The binder, a nanobody, covers a mostly helical surface of a CesT family type III secretion system chaperone from Arsenophonus nasoniae. Hydrophobic side chains lie there among glutamates, with loops at the margins. All structures and binding effects described here are predicted by computation, and none has been measured.

Target sequence: MQELTLFHRCASELLQCLGFNSPAISIEEEIISLLIEQRFHLHLGYLDCESWFMLVDLGKSNHSDNVSLLEYALSQNQLNSKQWQPHIALNEAGHLTCWLKLYYRETNFSLLTESVETLINHAESLLNFPIHSNPL

Starting nanobody: QVQLVESGGGLVQPGGRLRLSCAASGFTFKPFLMQWYRQSPGTERELVAAIFVRLGNTDYGDSVKGRFTISRDNAKTTVYLEMNSLKPEDTATYYCSALSNGQDYWGRGTQVTVSS

The predicted pose of the binder on its target:
């Protein structure tokens, strides 16, 4: 069995649950990207033979005061009772990211659609985060 | 409290057209999924159309594919159902629903009657 077969099957199933009919996925693709509201990309990606991921990369912040933005971002990672909670983090390039690691053996796609909503909401709240640094 | 209000129902002849609207109240309401369901007396509620508002993609029940179109006006948090080539079988109460943060919201429904 090709290493990407499980990823393509799981990604295709999730895309169908999200209302994409018969998505064409090349057997070579390790990442599938959706453009959300013409503002950011949601990536579904292969990680290894057991796991895959959802990710939004928001890039480096251009805000004059990133401390308030980062404090807000960290507050979104609070412990809660929700299964499959996406995380907000900085990557090695200093980009704000929202991501969730997934395992192919976990197949509750209705709960995964709720995680997609949460991830999109996190991305939007970070992009819409008001500039509270006061140049006045 | 979020309220969904449907409008645009009425009596129409077979082959006719109708446009339903669903307006959401609440200045912070940002639904992820908005849907139209319908129900005739003595039947179960059936999915008519769905729009994943944040993704932009849509889905339709088999009986309405090619005849109905769901859309959204982002500026007003309103979804529409354009119904073309209406048949007597489309006679039902049409309900708007929304999913936001795991919570379901439902409108009160609007009647569509397709009859000569």
């Amino acid at each position: 069995m090709q290493e990407l077969t499980l990823f393509h099957r799981c990604a295709s199933e999730l895309l169908q649950c999200l209302g994409f009919n018969s998505p064409a996925i090349s057997i070579e693709e390790e990442i599938i990207s959706l453009l959300i509201e013409q503002r950011f990309h949601l990536h579904l990606g292969y990680l290894d033979c057991e796991s895959w991921f959802m990710l939004v990369d928001l890039g480096k912040s251009n805000h004059s005061d990133n401390v308030s933005l980062l404090e807000y971002a960290l507050s979104q990672n609070q412990l809660n009772s929700k299964q499959w909670q996406p995380h907000i983090a900085l990557n090695e390039a200093g980009h704000l990211t929202c991501w969730l690691k997934l395992y192919y053996r976990e197949t509750n796609f209705s709960l995964l659609t709720e995680s997609v909503e949460t991830l999109i909401n996190h991305a939007e709240s970070l992009l819409n985060f008001p500039i509270h640094s006061n140049p006045l | 409290q979020v309220q969904l209000v449907e409008s645009g129902g009425g009596l129409v002849q077979p082959g006719g057209r109708l446009r339903l609207s669903c307006a959401a109240s609440g200045f912070t309401f940002k639904p992820f999924l908005m849907q139209w369901y319908r129900q005739s007396p003595g039947t179960e509620r059936e999915l008519v159309a769905a729009i994943f508002v944040r993704l932009g993609n849509t889905d339709y029940g088999d009986s309405v594919k090619g005849r109905f179109t769901i859309s959204r006006d982002n500026a007003k948090t309103t979804v529409y159902l354009e119904m073309n080539s209406l048949k007597p079988e489309d006679t039902a109460t049409y309900y708007c629903s929304a999913l936001s943060n795991g919570q379901d919201y439902w409108g009160r429904g609007t009647q569509v009657t397709v009859s000569s």

Residues are numbered sequentially along each chain, without an antibody numbering scheme. Each round mutates one binder residue in the baseline, the best design so far, and compares the variant with it.

The first round makes T58P in CDR2, where the threonine only grazes the target's G19. The variant ranks lower and has no reliable pose. Proline restricts the backbone and removes an amide hydrogen, which may disturb the neighbouring contact residues.

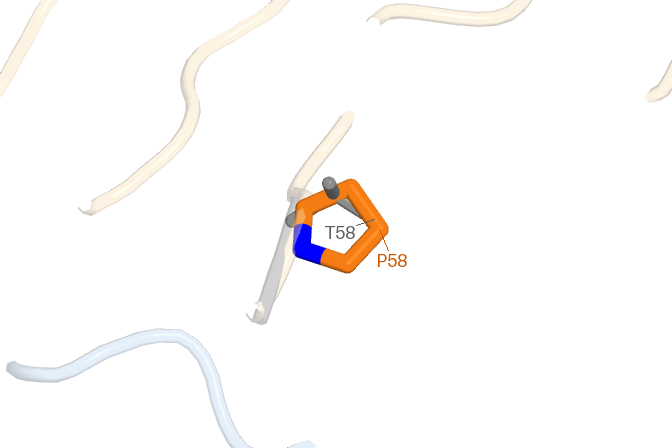
T58P overlaid on the baseline pose with no target residue close enough to draw, in the close-up colours of gray for the old side chain, orange for the new and blue for the target. These views use one predicted model apiece and draw its polar contacts as dashes; the text counts only contacts that most of the models share.

S100K replaces a CDR3 serine at the fringe of target E117. The mutation is predicted to impair binding. Lysine might seem suited to a nearby glutamate, but the model cannot place this variant with confidence, leaving the loss unexplained.

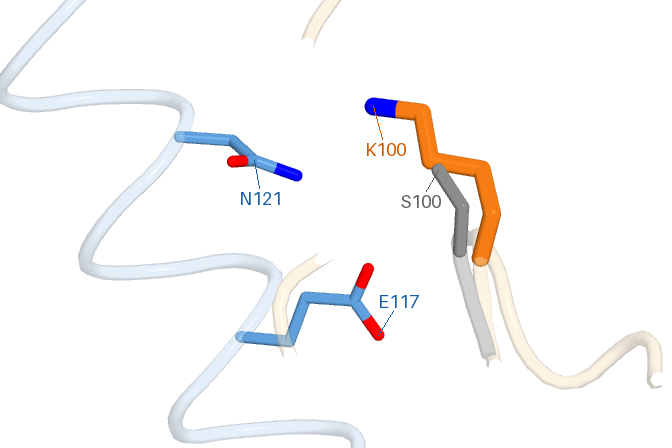
S100K overlaid on the baseline pose, with target E117 and N121.

In CDR1, F32L changes a phenylalanine that rests against the target's L18, V116 and E117. The predicted effect is negative, and no dependable pose emerges. Leucine remains hydrophobic but probably fills this site less well than the broad ring.

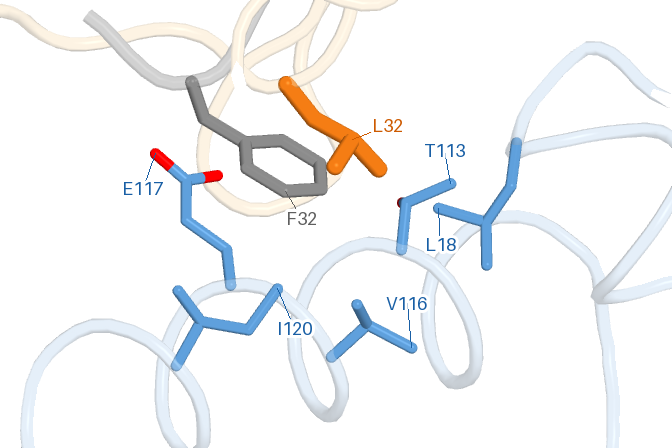
F32L beside target L18, T113, V116, E117 and I120.

N101D alters a CDR3 asparagine that hydrogen-bonds to target N121 and, through a backbone bond, to E117. The ranking is essentially unchanged, so the baseline stays. With the pose uncertain, the aspartate's contacts cannot be read.

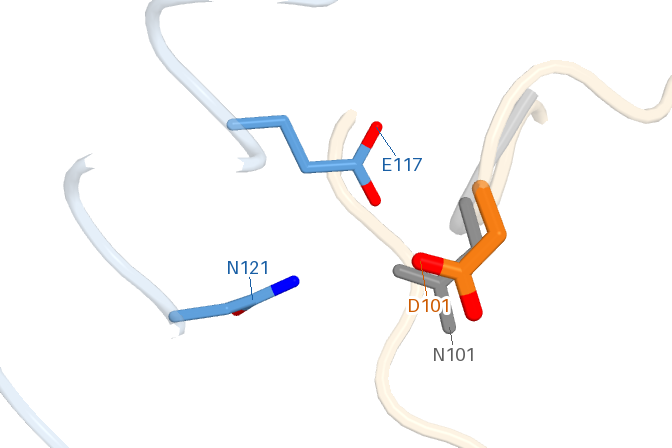
N101D with target E117 and N121.

The CDR2 arginine changed by R54E forms salt bridges with target E37 and E124 and a hydrogen bond with N121. This variant is inferior by the score. Its placement is unresolved, but a carboxylate between two glutamates would presumably turn attraction into repulsion.

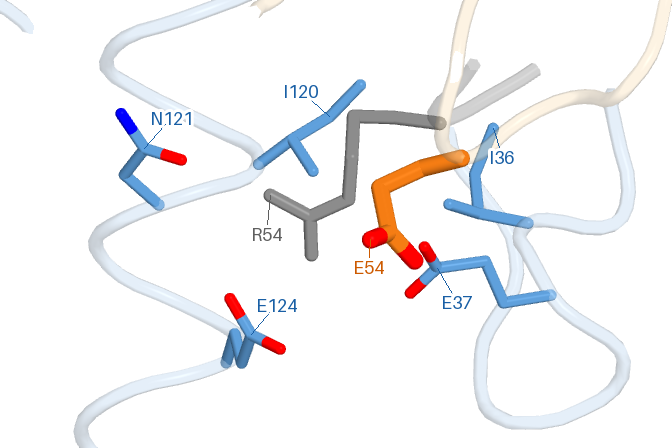
R54E overlaid on the baseline pose, near target E37, N121 and E124.

F52Q, also in CDR2, exchanges a ring that lies on the target's L18 and G19. It is predicted to diminish binding and yields no trustworthy pose. A flexible, polar glutamine is probably a poor cover for this nonpolar patch.

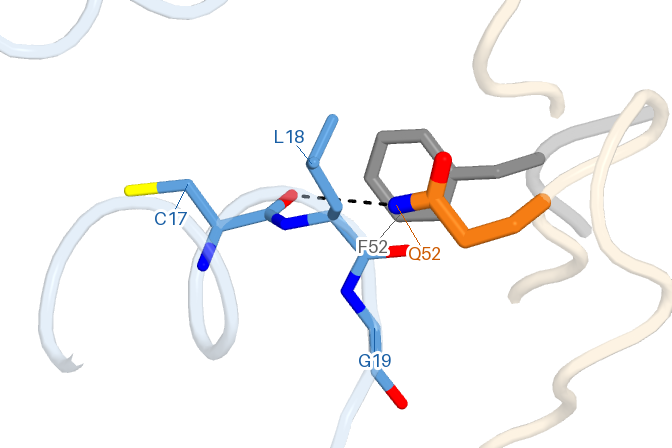
F52Q with target C17, L18 and G19.

Next comes N57T, at a CDR2 asparagine that hydrogen-bonds to the backbone of target L18 and sits against G19 and F20. The mutation is predicted to improve binding and enters the baseline. Threonine keeps the same contacts, so they alone do not explain the gain; its compact, branched side chain may hold them with less freedom to move.

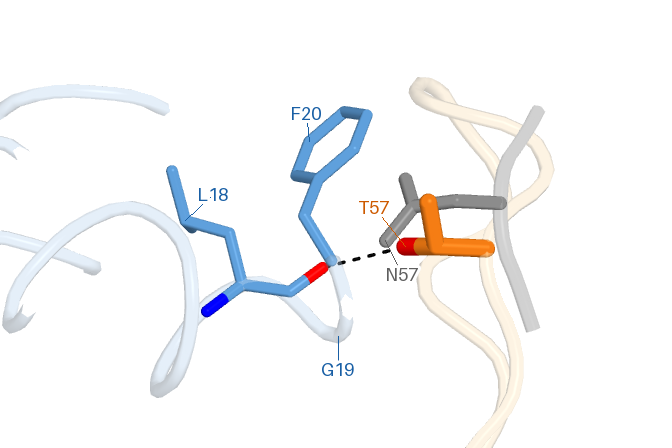
N57T with target L18, G19 and F20.

R54Y returns to the arginine that bridges target E37 and E124, bonds to N121 and now also leans on E37. The variant ranks far lower, without a credible pose. Like glutamate, tyrosine lacks the positive charge, which suggests that pairing with the target's acids is what matters here.

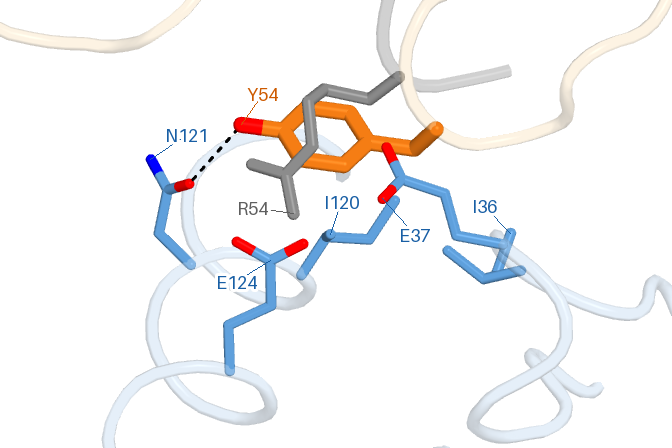
R54Y among target I36, E37, I120, N121 and E124.

F52D acts on the ring that, in this baseline, covers target C17, L18 and G19. The predicted effect is strongly negative. No pose is well supported, but aspartate would both remove the ring's surface and bring a charge against a nonpolar patch.

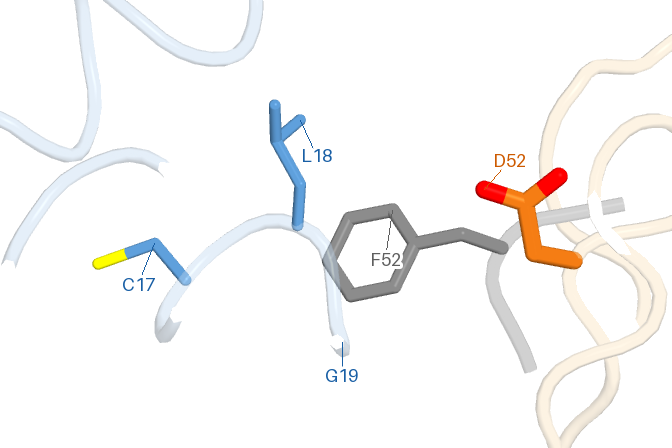
F52D with target C17, L18 and G19.

In CDR3, L99R replaces a leucine in marginal contact with target E117. The variant is superior by the score and becomes the baseline. The arginine only brushes target E114, so any benefit may come from general attraction to this acidic helix.

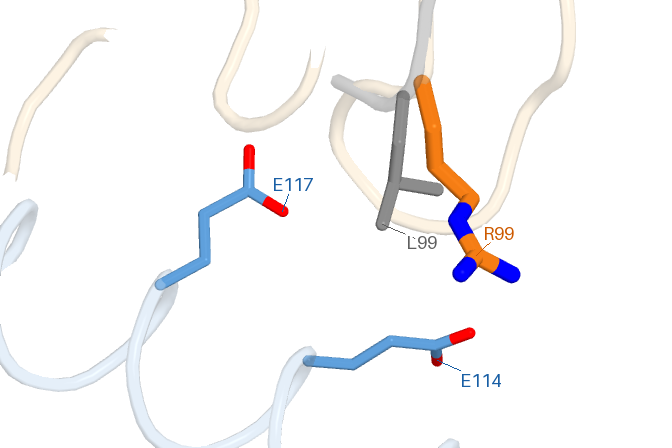
L99R near target E114 and E117.

F32Y adds a hydroxyl to the ring now nestled among target L18, T113, V116 and E117. It is predicted to impair binding severely, and the variant cannot be positioned reliably. The site may have neither room nor a partner for the hydroxyl.

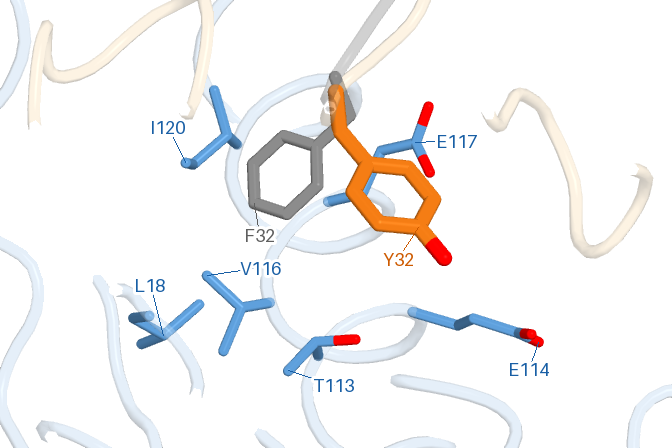
F32Y overlaid on the baseline pose, with target L18, T113, V116 and E117.

G102S gives a side chain to a CDR3 glycine that just reaches target E114. The predicted effect is neutral, and the mutation is not kept. Serine does hydrogen-bond to E114, but the bond may merely replace those made with water.

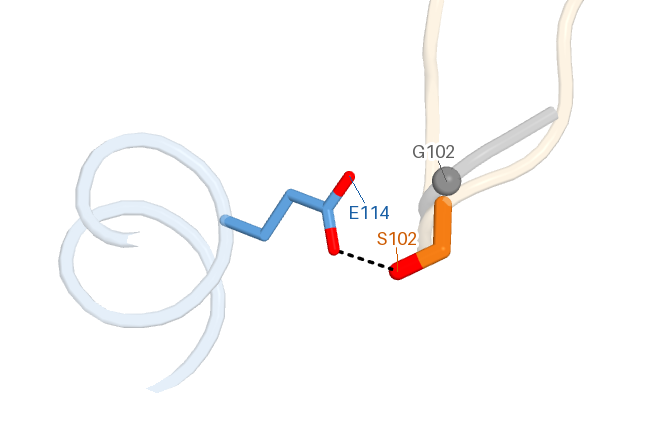
G102S with target E114.

With F32H, the ring against target L18, T113, V116 and E117 becomes an imidazole. The design is far inferior by the score and lacks a convincing pose. Together with leucine and tyrosine, histidine suggests that this site needs both the shape and the nonpolar character of phenylalanine.

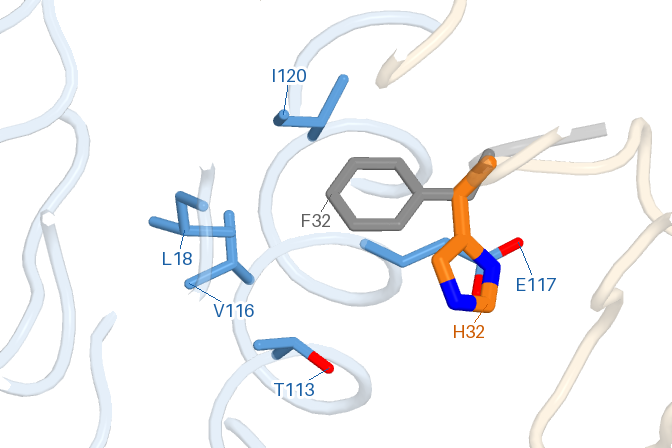
F32H overlaid on the baseline pose, with target L18, T113, V116 and E117.

K30R changes a CDR1 lysine that forms a salt bridge with target E124. It is predicted to boost binding and is carried forward. The arginine pairs with target E37 instead. Elsewhere, binder F29 now meets target N121, binder R54 settles against I120, and binder R99 forms a salt bridge with E114. The gain may therefore reflect a closer fit across the interface.

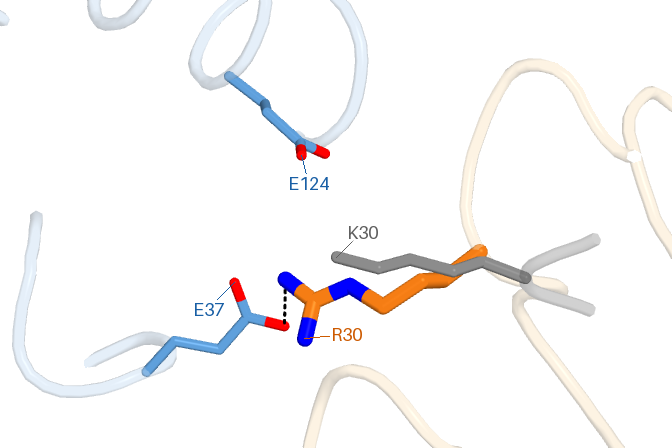
K30R with target E37 and E124.

R30N then replaces that arginine, the partner of target E37. The variant ranks lower. Asparagine makes no lasting contact with the target, and binder R54 loses its contact with I120. A short, neutral side chain apparently cannot engage the acids that lysine and arginine reach.

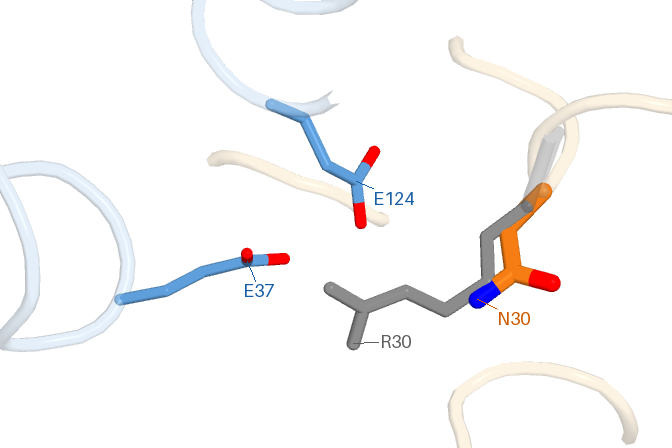
R30N with target E37 and E124.

F52W revisits the phenylalanine, which at this stage lies against target C17 and L18. The predicted effect is positive, and tryptophan joins the baseline. It rests on target L18 and G19. Given the results for glutamine and aspartate, a broad aromatic face seems to suit this patch, and the indole offers a larger one.

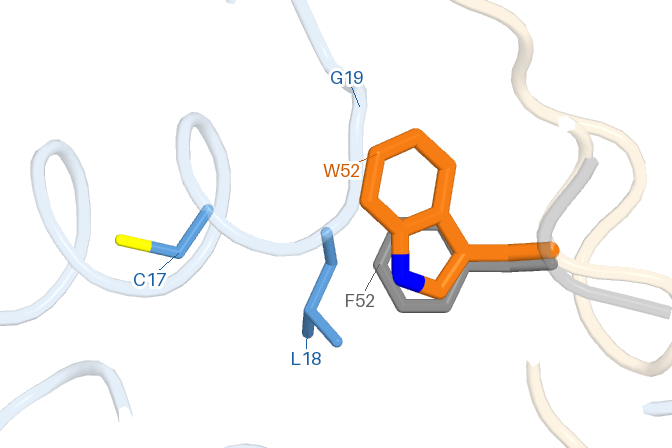
F52W with target C17, L18 and G19.

T57R replaces the threonine that bonds to the backbone of target L18 and touches G19 and F20. It is predicted to diminish binding sharply. Arginine still touches G19 and F20 but loses the hydrogen bond. Asparagine and threonine both make that bond, so a short polar side chain is probably needed.

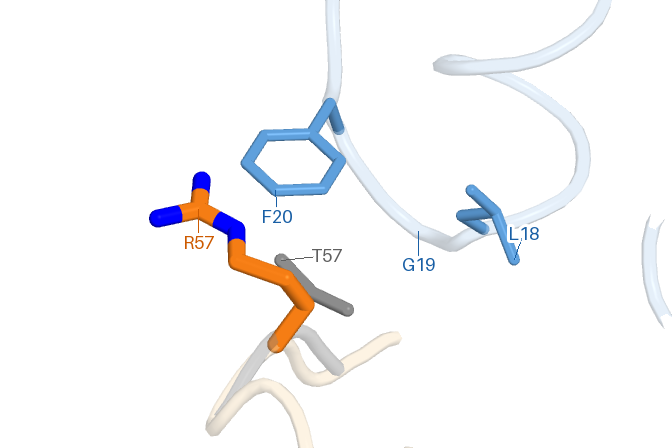
T57R with target L18, G19 and F20.

N101D is tried again on the current baseline, where the asparagine has only its backbone hydrogen bond with target E117. Once more the variant ranks about level and is not adopted. Aspartate preserves that bond and adds a salt bridge to target K82, whose benefit may be offset by the nearby negative charge of E117.

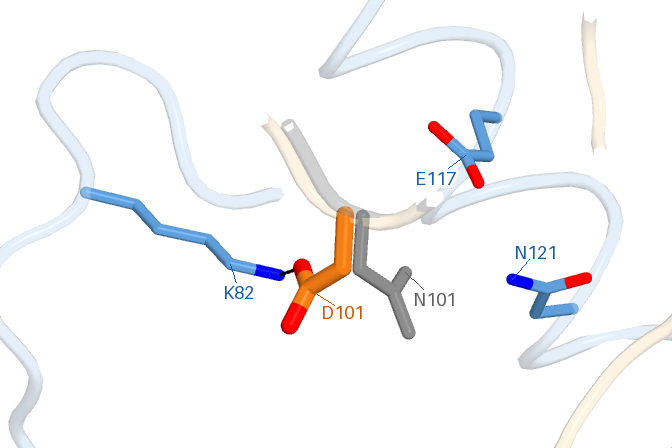
N101D with target K82, E117 and N121.

The best design overall carries K30R, F52W, N57T and L99R. It ranks far higher than the starting nanobody, and its interface is modelled with confidence.

Final sequence: QVQLVESGGGLVQPGGRLRLSCAASGFTFRPFLMQWYRQSPGTERELVAAIWVRLGTTDYGDSVKGRFTISRDNAKTTVYLEMNSLKPEDTATYYCSARSNGQDYWGRGTQVTVSS

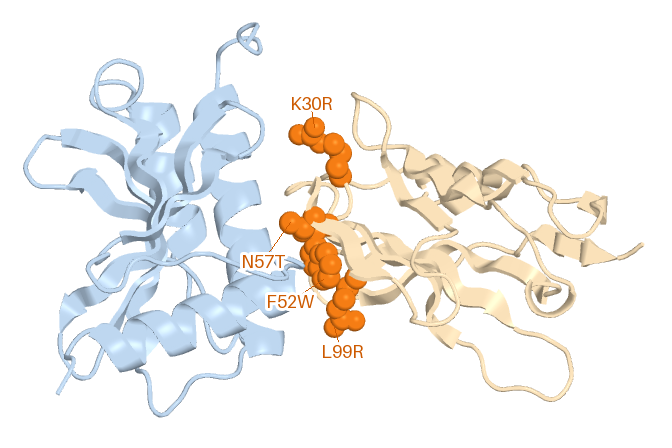
The final complex, with the target in pale blue, the binder in pale orange and the side chains that differ from the start as orange spheres.

The predictions favor a binder that covers the nonpolar patch around target L18 and meets the surrounding glutamates with positive charge. On that patch, binder position 32 is best left as phenylalanine, against target L18, V116 and E117, while position 52 prefers a large aromatic, tryptophan, over L18 and G19. Binder L55 also contacts L18, though it is never varied. Position 57 suits a small polar residue, best threonine, that can hydrogen-bond to the L18 backbone.

Around the patch, the predictions favor arginine at binder positions 30 and 54, both of which pair with target E37 and E124 in the final model, and at 99, which pairs with E114. They disfavor losing the charge at 30 or 54, a smaller or more polar residue at 32, a small polar or acidic one at 52, and proline at 58. Positive charge is not welcome everywhere, since arginine at 57 and lysine at 100 are both predicted to weaken binding, and the extra polar contacts at 101 and 102 bring no predicted gain.